A minibinder for a Strongyloididae acid phosphatase

Target, an acid phosphatase from Strongyloididae: MIKLFILLFIYLSPFTNGQDTLVGVQALWRHGDRPPEVIFDYDPHKNDWPVPLGELSPRGMRQHYDLGKRLFERYAIQHKFINPNYTVSEIHVRSTSVNRALASAYSNLAGMFSKSSNTYPNDGGDWPKNWTPIPVHTEKQSTDYLLNSNYECPRLQQLSTERLNTKQFLLFEESLSNLFKYLTLNSGVNVTGYKVLKKLYGTIHLEKTYYNYSQPSWLTSDIFYQMETVVNTSINYSYGCAGFGLPEDTELISLKQGHLVWKMIDNMKQMKDNKNIEKYIAYSAHDTTLMAFANVLGAKVSIMGKGLIDYAATFLLELWKTSSGEYYLELLYANNAYGEFKPVTYLINGCKNKVQCSIEDFEEGTKKYLLHHPENYCAAK

Starting minibinder, 63 residues: MTREEIIERFIKMLEAAAKGEDDDDPPFAIDPEDLPIFLTLAINSLGLKRALDKAEREREERR

Computed backbone of the complex, before any changes:
């Protein structure tokens, strides 16, 4: 009796996505695997990289190709939302101008439309197998307010610098002075504080975790754990989140990535109003972009944890319409190219304790961070 | 003050905060979940002094 009633109730529920219509999708992803951007003087592995420093590796290309195939499965096959054959009016792709982000977008699109037909030459001449050229749009890094969380903005630079020069943060750094000296003696880089430690950690983390390179004897698991702990404790504070007994810096969070969230909301309004907008929009960017984006949502730690994020980590912002005509959004997160797309909507500003989160709920919950014209707020004070 | 003396004062400040003592409160509030993390980092930093002193002695002996 109870089992049959529960089964019937679940089957008849009016709130399942299976009965609703997908209206729009905005994807935001980190580039794939790459060698470090910076090597240090005493690094035994400084010459061990398969491609130039900072460039997308073959593994990074594979990660994004495979992610693209998963996005095809979800949006072309499961939801029948986009045409399985590439259709120019449906798809817009925007990348930063950094090579690895552009190459990731190309790899992803090659995967996503690897089964597209009649969208490339079929004249008997040579052509890359099943490859459809798809435009990827970009912007100069210095003025990329959308995807570069460190665009040229004197106020942004000022706030970022001031955050790391608070009395509280400097006292914390002074407490680590022997660790900094230990790292300096053994790495050959002058580790003067958190910023240099974070760069050093980034290279070592990549070598140890993703490439499984042998570590020099001075770089014990305990030293690596200490470096990781410093980064995990400091990184969100450095982006403007509350920490070290200090409140958040709302202006810093807003300047870093408030414009992207404003744009995503504006896009959803256009998708809702059936305006001339592509229904699938992809943003190819960096870990800095995704972490700053998650801070605007008030949910970086709850979605991603305290630390850094993985290659090809992906947000999917989906706009849905119920059978009664109500619009709601879902936010999904996958921690890498192969991770499950998990719903995280319940964690973000404006959407907590909501059965369905409207565009208006989300806009109200994020409004203090949103910036339509961030360039107008860049004068140093 | 030496680096070690600064680190030791920071450790004592954190230990007092963890016990709820008022008489030498630090200049900043510390979230209770962060106290073990900050203590562990500062204690480990202090513990590196022996390794640093040994390395310095070995350099001087090679002269």
């Amino acid at each position: 009796m109870i089992k049959l009633f529960i089964l019937l109730f679940i089957y008849l529920s009016p709130f399942t996505n299976g009965q609703d219509t997908l209206v729009g999708v905005q994807a935001l992803w980190r580039h794939g695997d790459r060698p470090p951007e910076v090597i240090f003087d005493y690094d035994p592995h400084k010459n061990d990289w398969p491609v130039p420093l900072g460039e997308l590796s073959p593994r990074g290309m594979r990660q994004h190709y495979d992610l693209g195939k998963r996005l095809f499965e979800r949006y072309a096959i499961q939801h029948k939302f986009i045409n399985p054959n590439y259709t120019v009016s449906e798809i817009h792709v925007r990348s930063t101008s950094v090579n690895r982000a552009l190459a990731s977008a190309y790899s992803n699109l090659a995967g996503m439309f690897s089964k597209s037909s009649n969208t490339y030459p079929n004249d008997g001449g040579d052509w890359p197998k099943n490859w459809t050229p798809i435009p990827v749009h970009t912007e100069k890094q210095s003025t990329d307010y959308l995807l570069n969380s460190n665009y040229e903005c004197p106020r942004l630079q000022q706030l970022s610098t001031e955050r790391l020069n608070t009395k509280q943060f400097l006292l914390f750094e002074e407490s680590l002075s022997n660790l900094f000296k230990y790292l300096t003696l053994n790495s050959g880089v002058n580790v003067t504080g958190y910023k240099v430690l974070k760069k050093l950690y980034g290279t070592i983390h990549l070598e140890k975790t993703y490439y499984n390179y042998s570590q020099p004897s001075w770089l014990t698991s305990d030293i690596f754990y200490q470096m990781e702990t410093v980064v995990n404790t400091s990184i969100n504070y450095s982006y403007g989140c509350a920490g070290f007994g200090l409140p958040e810096d709302t202006e810093l969070i807003s300047l870093k990535q408030g414009h992207l969230v404003w744009k995503m909301i504006d896009n959803m309004k256009q998708m809702k109003d059936n305006k001339n907008i592509e229904k699938y929009i992809a943003y190819s960017a960096h870990d800095t972009t995704l972490m700053a984006f998650a801070n605007v949502l008030g949910a970086k730690v709850s979605i991603m944890g305290k630390g850094l994020i993985d290659y090809a980590a992906t947000f999917l912002l989906e706009l849905w319409k119920t059978s009664s005509g109500e619009y709601y959004l879902e936010l999904l997160y996958a921690n890498n190219a192969y991770g499950e797309f998990k719903p995280v909507t319940y964690l973000i500003n404006g959407c907590k304790n909501k059965v369905q989160c409207s565009i208006e709920d989300f806009e109200e919950g994020t409004k203090k961070y949103l910036l339509h014209h961030p360039e107008n707020y860049c004068a140093a004070k | 003050m030496t680096r070690e003396e600064i680190i030791e004062r920071f450790i004592k400040m954190l230990e007092a905060a963890a016990k709820g003592e008022d008489d030498d409160d630090p200049p900043f509030a510390i979230d209770p979940e962060d106290l073990p993390i900050f203590l562990t980092l500062a204690i480990n930093s202090l513990g590196l002094k022996r390794a640093l002193d040994k390395a310095e002695r070995e350099r001087e002996e090679r002269r």

The site is mostly helical. One stretch of the target, from Gln168 to Tyr182, mixes the hydrophobic side chains of Leu171, Phe172, Leu176 and Leu179 with the polar groups of Ser175, Ser177 and Asn178. A second, from Ile223 to Thr233, lies alongside, and a loop contributes Phe244.

The binder meets this surface with two helices and the loop between them. Its first helix lays Ile7 and Phe10 against target Ser175 and hydrogen-bonds to target Asn178 through Arg3 and Glu4. Its loop brings Pro27 and Phe28 to target Leu171, and its second helix presents Phe38, Leu41, Asn44, Ser45, Leu48 and Leu52.

All structures and binding outcomes described here are computed by a model, not measured. Each design is made from, and compared with, the best sequence so far, called the parent sequence.

1. With I7G, predicted affinity decreases. Ile7, in the binder's first helix, rests against target Ser175, whereas glycine only grazes target Leu171 and Glu174. Although binder Ile6 and Leu41 pick up contacts, Arg3 leaves target Ser177 and Ser45 loses its hydrogen bond to the backbone of target Asn178. Glycine removes the side chain and tends to weaken helices, so it probably loosens the fit beyond its own position. The parent sequence stands.

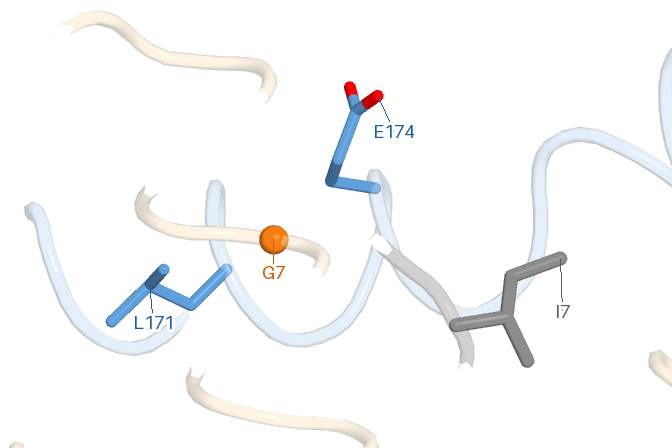
I7G beside target Leu171 and Glu174, with the old binder laid onto the new pose, the old side chain in gray, the new residue in orange and target residues in blue. Here and below, any dashes link polar atoms that lie close in one sampled model; some don't hold up in repeat predictions, and the text doesn't count them.

2. The L52Q design is predicted to bind far worse. Leu52, in the binder's second helix, lies against target Asn178, Lys181 and Tyr182; with glutamine there, the model cannot place the binder reliably. A tyrosine ring and the methylene groups of a lysine offer a largely nonpolar surface, which plausibly repays little of the cost of stripping water from an amide. The mutation is discarded.

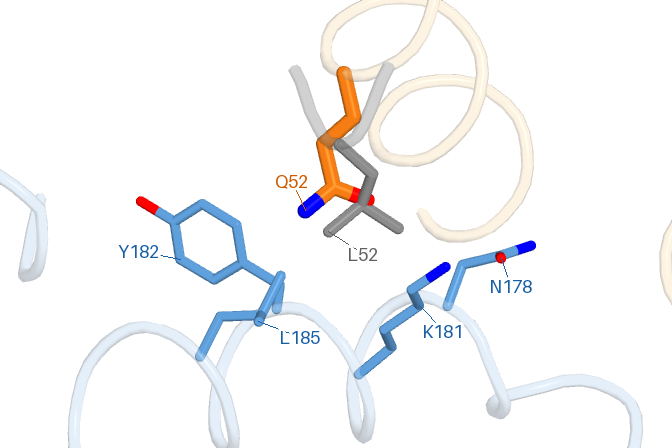
L52Q with target Asn178, Lys181, Tyr182 and Leu185.

3. F38M is computed to be favorable. In the second helix, Phe38 contacts target Phe172, Thr233 and Phe244. Methionine keeps both aromatic partners and gives up the threonine, while binder Phe10 gains a contact with target Phe172. A flexible thioether may fit between the target's rings more easily than another rigid ring does. This design becomes the parent sequence.

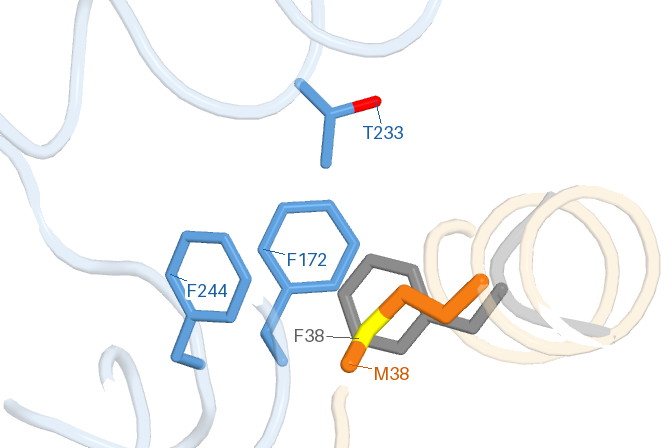
F38M with target Phe172, Thr233 and Phe244.

4. The double mutation E4Y/F28K is predicted to be severely damaging. Binder Glu4 hydrogen-bonds to target Asn178, but tyrosine finds no lasting partner. In the binder's loop, Phe28 lies against target Gln168, Leu171 and Phe244, whereas lysine only brushes target Ala242 and Gly245. A hydrogen bond and a hydrophobic contact disappear together, so the loss cannot be assigned to either mutation. Neither is kept.

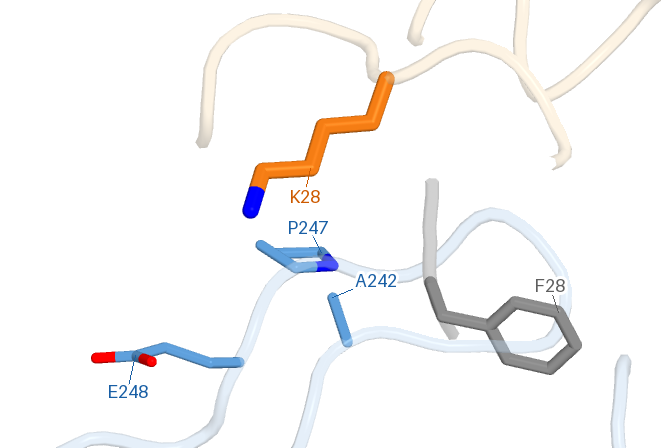
F28K with target Ala242, Pro247 and Glu248, the old binder superimposed on the new pose.

5. A51Q leaves predicted affinity essentially unchanged. Alanine and glutamine at this second-helix position both touch target Tyr182, and the longer side chain finds no further partner. The position appears to have room for an amide but little use for it. The parent sequence retains alanine.

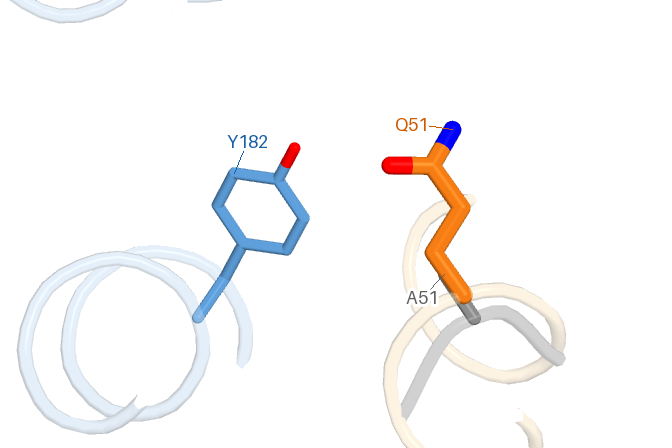
A51Q beside target Tyr182.

6. By the model, the I7L/L48I design is much less likely to bind. In the parent sequence, Ile7 contacts target Ser175 and Asn178, and Leu48 sits among target Asn178, Leu179, Tyr182 and Ile223. The new design has no dependable placement from which to read contacts. Both mutations preserve size and hydrophobicity while moving a branch point, which suggests that shape matters at one or both positions. Both are dropped.

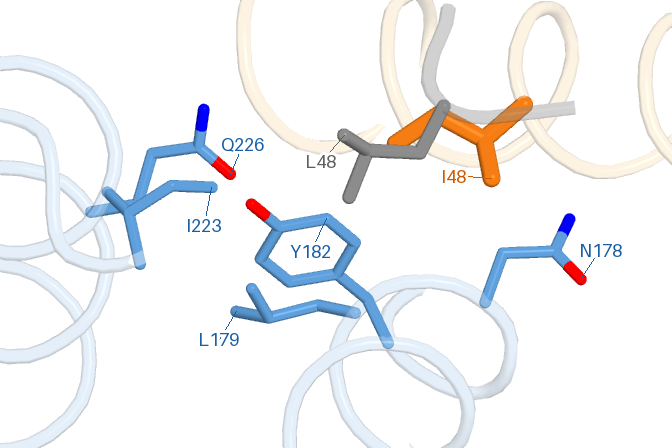
L48I with target Asn178, Leu179, Tyr182, Ile223 and Gln226.

7. F10L/S45D is computed to be strongly unfavorable. Binder Phe10 covers target Leu171, Phe172 and Ser175, while binder Ser45 hydrogen-bonds to the target backbone at Ser175 and Asn178. After the mutations, the binder's position on the target is uncertain. Aspartate may be too large and too charged for so close an approach to the backbone, and leucine offers less surface than a ring, but the two effects are not separated here. The parent sequence is unchanged.

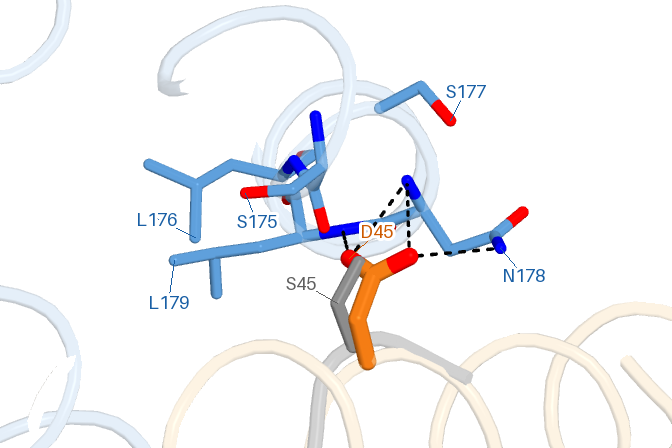
S45D with the target segment from Ser175 to Leu179.

8. Predicted affinity decreases with N44T. Both side chains contact target Gln226, and binder Ile7 loses its contact with target Asn178, a small difference that does not readily explain the result. Threonine branches at its beta carbon and may sit awkwardly at this point in the second helix. Asparagine stays.

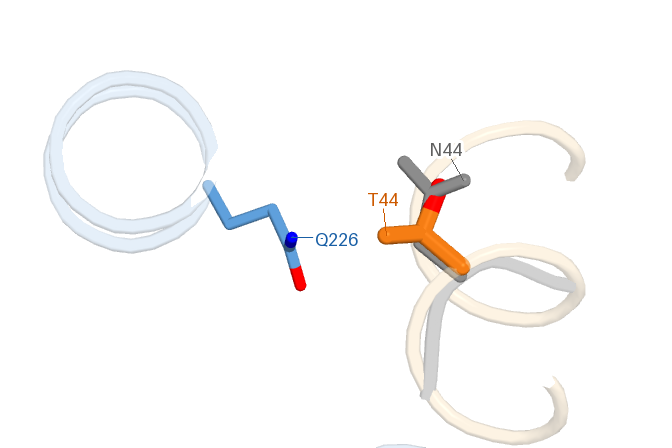
N44T beside target Gln226.

9. N44L, at the same position, is predicted to be tolerated, with no clear gain or loss. Leucine keeps the contact with target Gln226 and reaches target Tyr225, while binder Ser45 slips away from target Leu176. The amide of Asn44 thus seems dispensable, and threonine's difficulty is more plausibly one of shape or helix preference. The mutation is not carried forward.

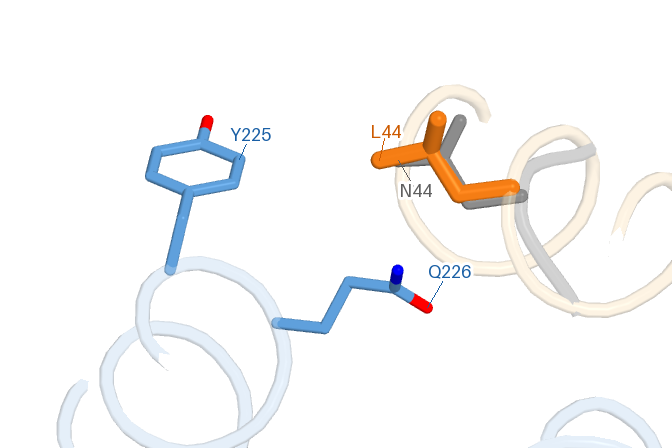
N44L with target Tyr225 and Gln226.

10. L52H brings a large decrease in predicted affinity. Where leucine fits against target Asn178, Lys181 and Tyr182, histidine makes only glancing contact with target Lys181 and Leu185. Binder Leu41 and Lys49 gain contacts, but Arg3 and Glu4 both lose their hydrogen bonds to target Asn178. As with glutamine, a polar side chain seems to suit this patch poorly, and the parent sequence keeps leucine.

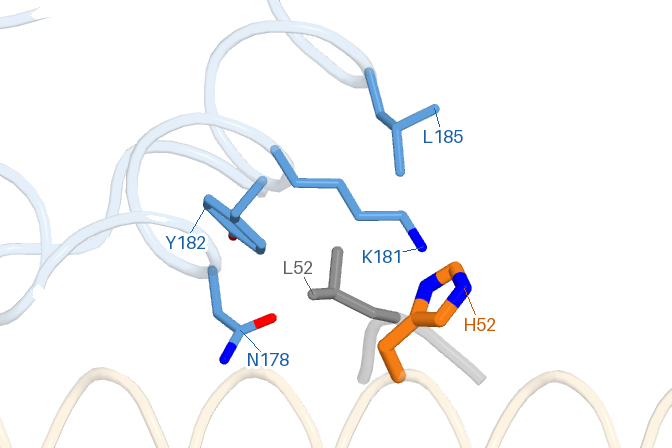
L52H with target Asn178, Lys181, Tyr182 and Leu185.

11. The L52V design is predicted to bind better. Valine preserves leucine's contacts with target Asn178, Lys181 and Tyr182, and binder Ala55, a turn further along, now meets target Leu185. A side chain that is shorter but still aliphatic may let this end of the helix settle closer to the target. Val52 joins Met38 in the parent sequence.

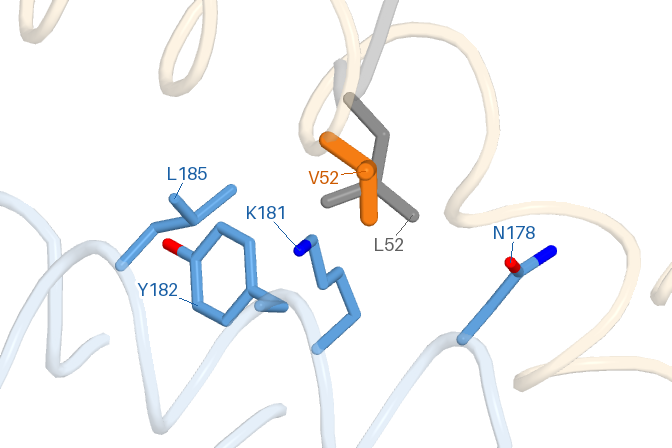
L52V with target Asn178, Lys181, Tyr182 and Leu185.

12. With P27L/K49G, predicted affinity increases. Binder Pro27 has no persistent contact in the current parent sequence, whereas leucine lies against target Gln168, which binder Phe28 releases. The neighboring Pro26 gains contacts with target Lys167 and Leu171, and its backbone hydrogen-bonds to target Gln168. At binder position 49, lysine and glycine alike only skim target Asn178. The contact changes center on the loop, but neither mutation is tested alone, so the gain belongs to the pair. Both enter the parent sequence.

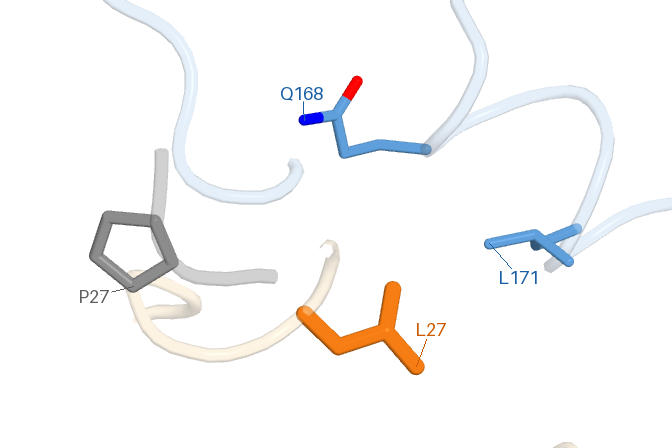
P27L with target Gln168 and Leu171, the old binder superimposed on the new pose.

13. D34E is computed to be about neutral. Asp34, in the binder's second helix, scarcely reaches target Lys306. The longer glutamate contacts target Gly243 and hydrogen-bonds to the backbone of target Phe244. The new bond may do no more than offset the cost of ordering and desolvating a flexible, charged side chain. Aspartate is retained.

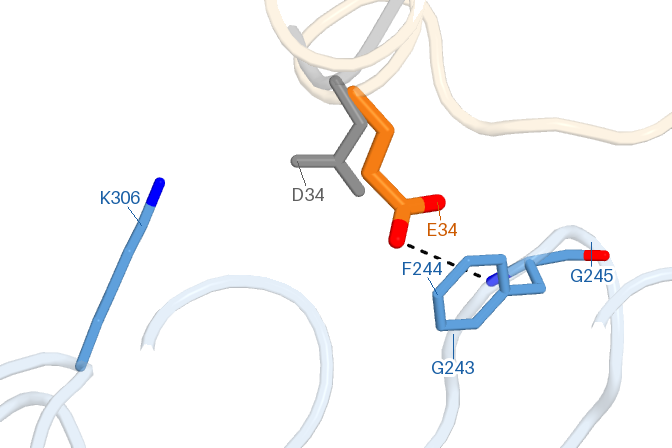
D34E with target Gly243, Phe244, Gly245 and Lys306.

The best design overall is design 12, which carries P27L/F38M/K49G/V-for-Leu at position 52 (L52V). It is predicted to bind far better than the starting minibinder, and its interface is modelled with confidence.

Final sequence: MTREEIIERFIKMLEAAAKGEDDDDPLFAIDPEDLPIMLTLAINSLGLGRAVDKAEREREERR

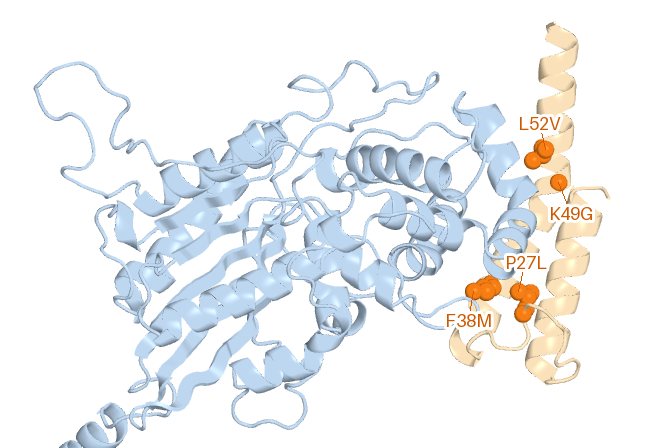
The whole final complex, with the target in pale blue, the binder in pale orange and the side chains that differ from the start as orange spheres.

The predictions favor a binder whose second helix lays a mostly nonpolar stripe along the site: Met38 against target Phe172 and Phe244, Leu41 between target Phe172 and Val230, Leu48 beside target Leu179, Tyr182 and Ile223, and Val52 against target Lys181 and Tyr182. Flexible methionine is preferred to phenylalanine at position 38, and position 52 calls for a compact aliphatic side chain. Within the stripe, the small Ser45 hydrogen-bonds to the target backbone around Asn178, a residue that binder Arg3 and Glu4 also engage. Hydrophobic Ile7 and Phe10 and the loop bearing Pro26 and Leu27 extend the interface toward target Leu171 and Gln168, although the evidence for Leu27 comes only in combination with Gly49.

The predictions disfavor glutamine or histidine at binder position 52, glycine at 7 and threonine at 44. They also argue against the paired replacements of Glu4 and Phe28, Ile7 and Leu48, and Phe10 and Ser45, without showing which member of each pair matters. Longer side chains at positions 34 and 51, or leucine at 44, are tolerated, but an added contact does not by itself raise predicted affinity.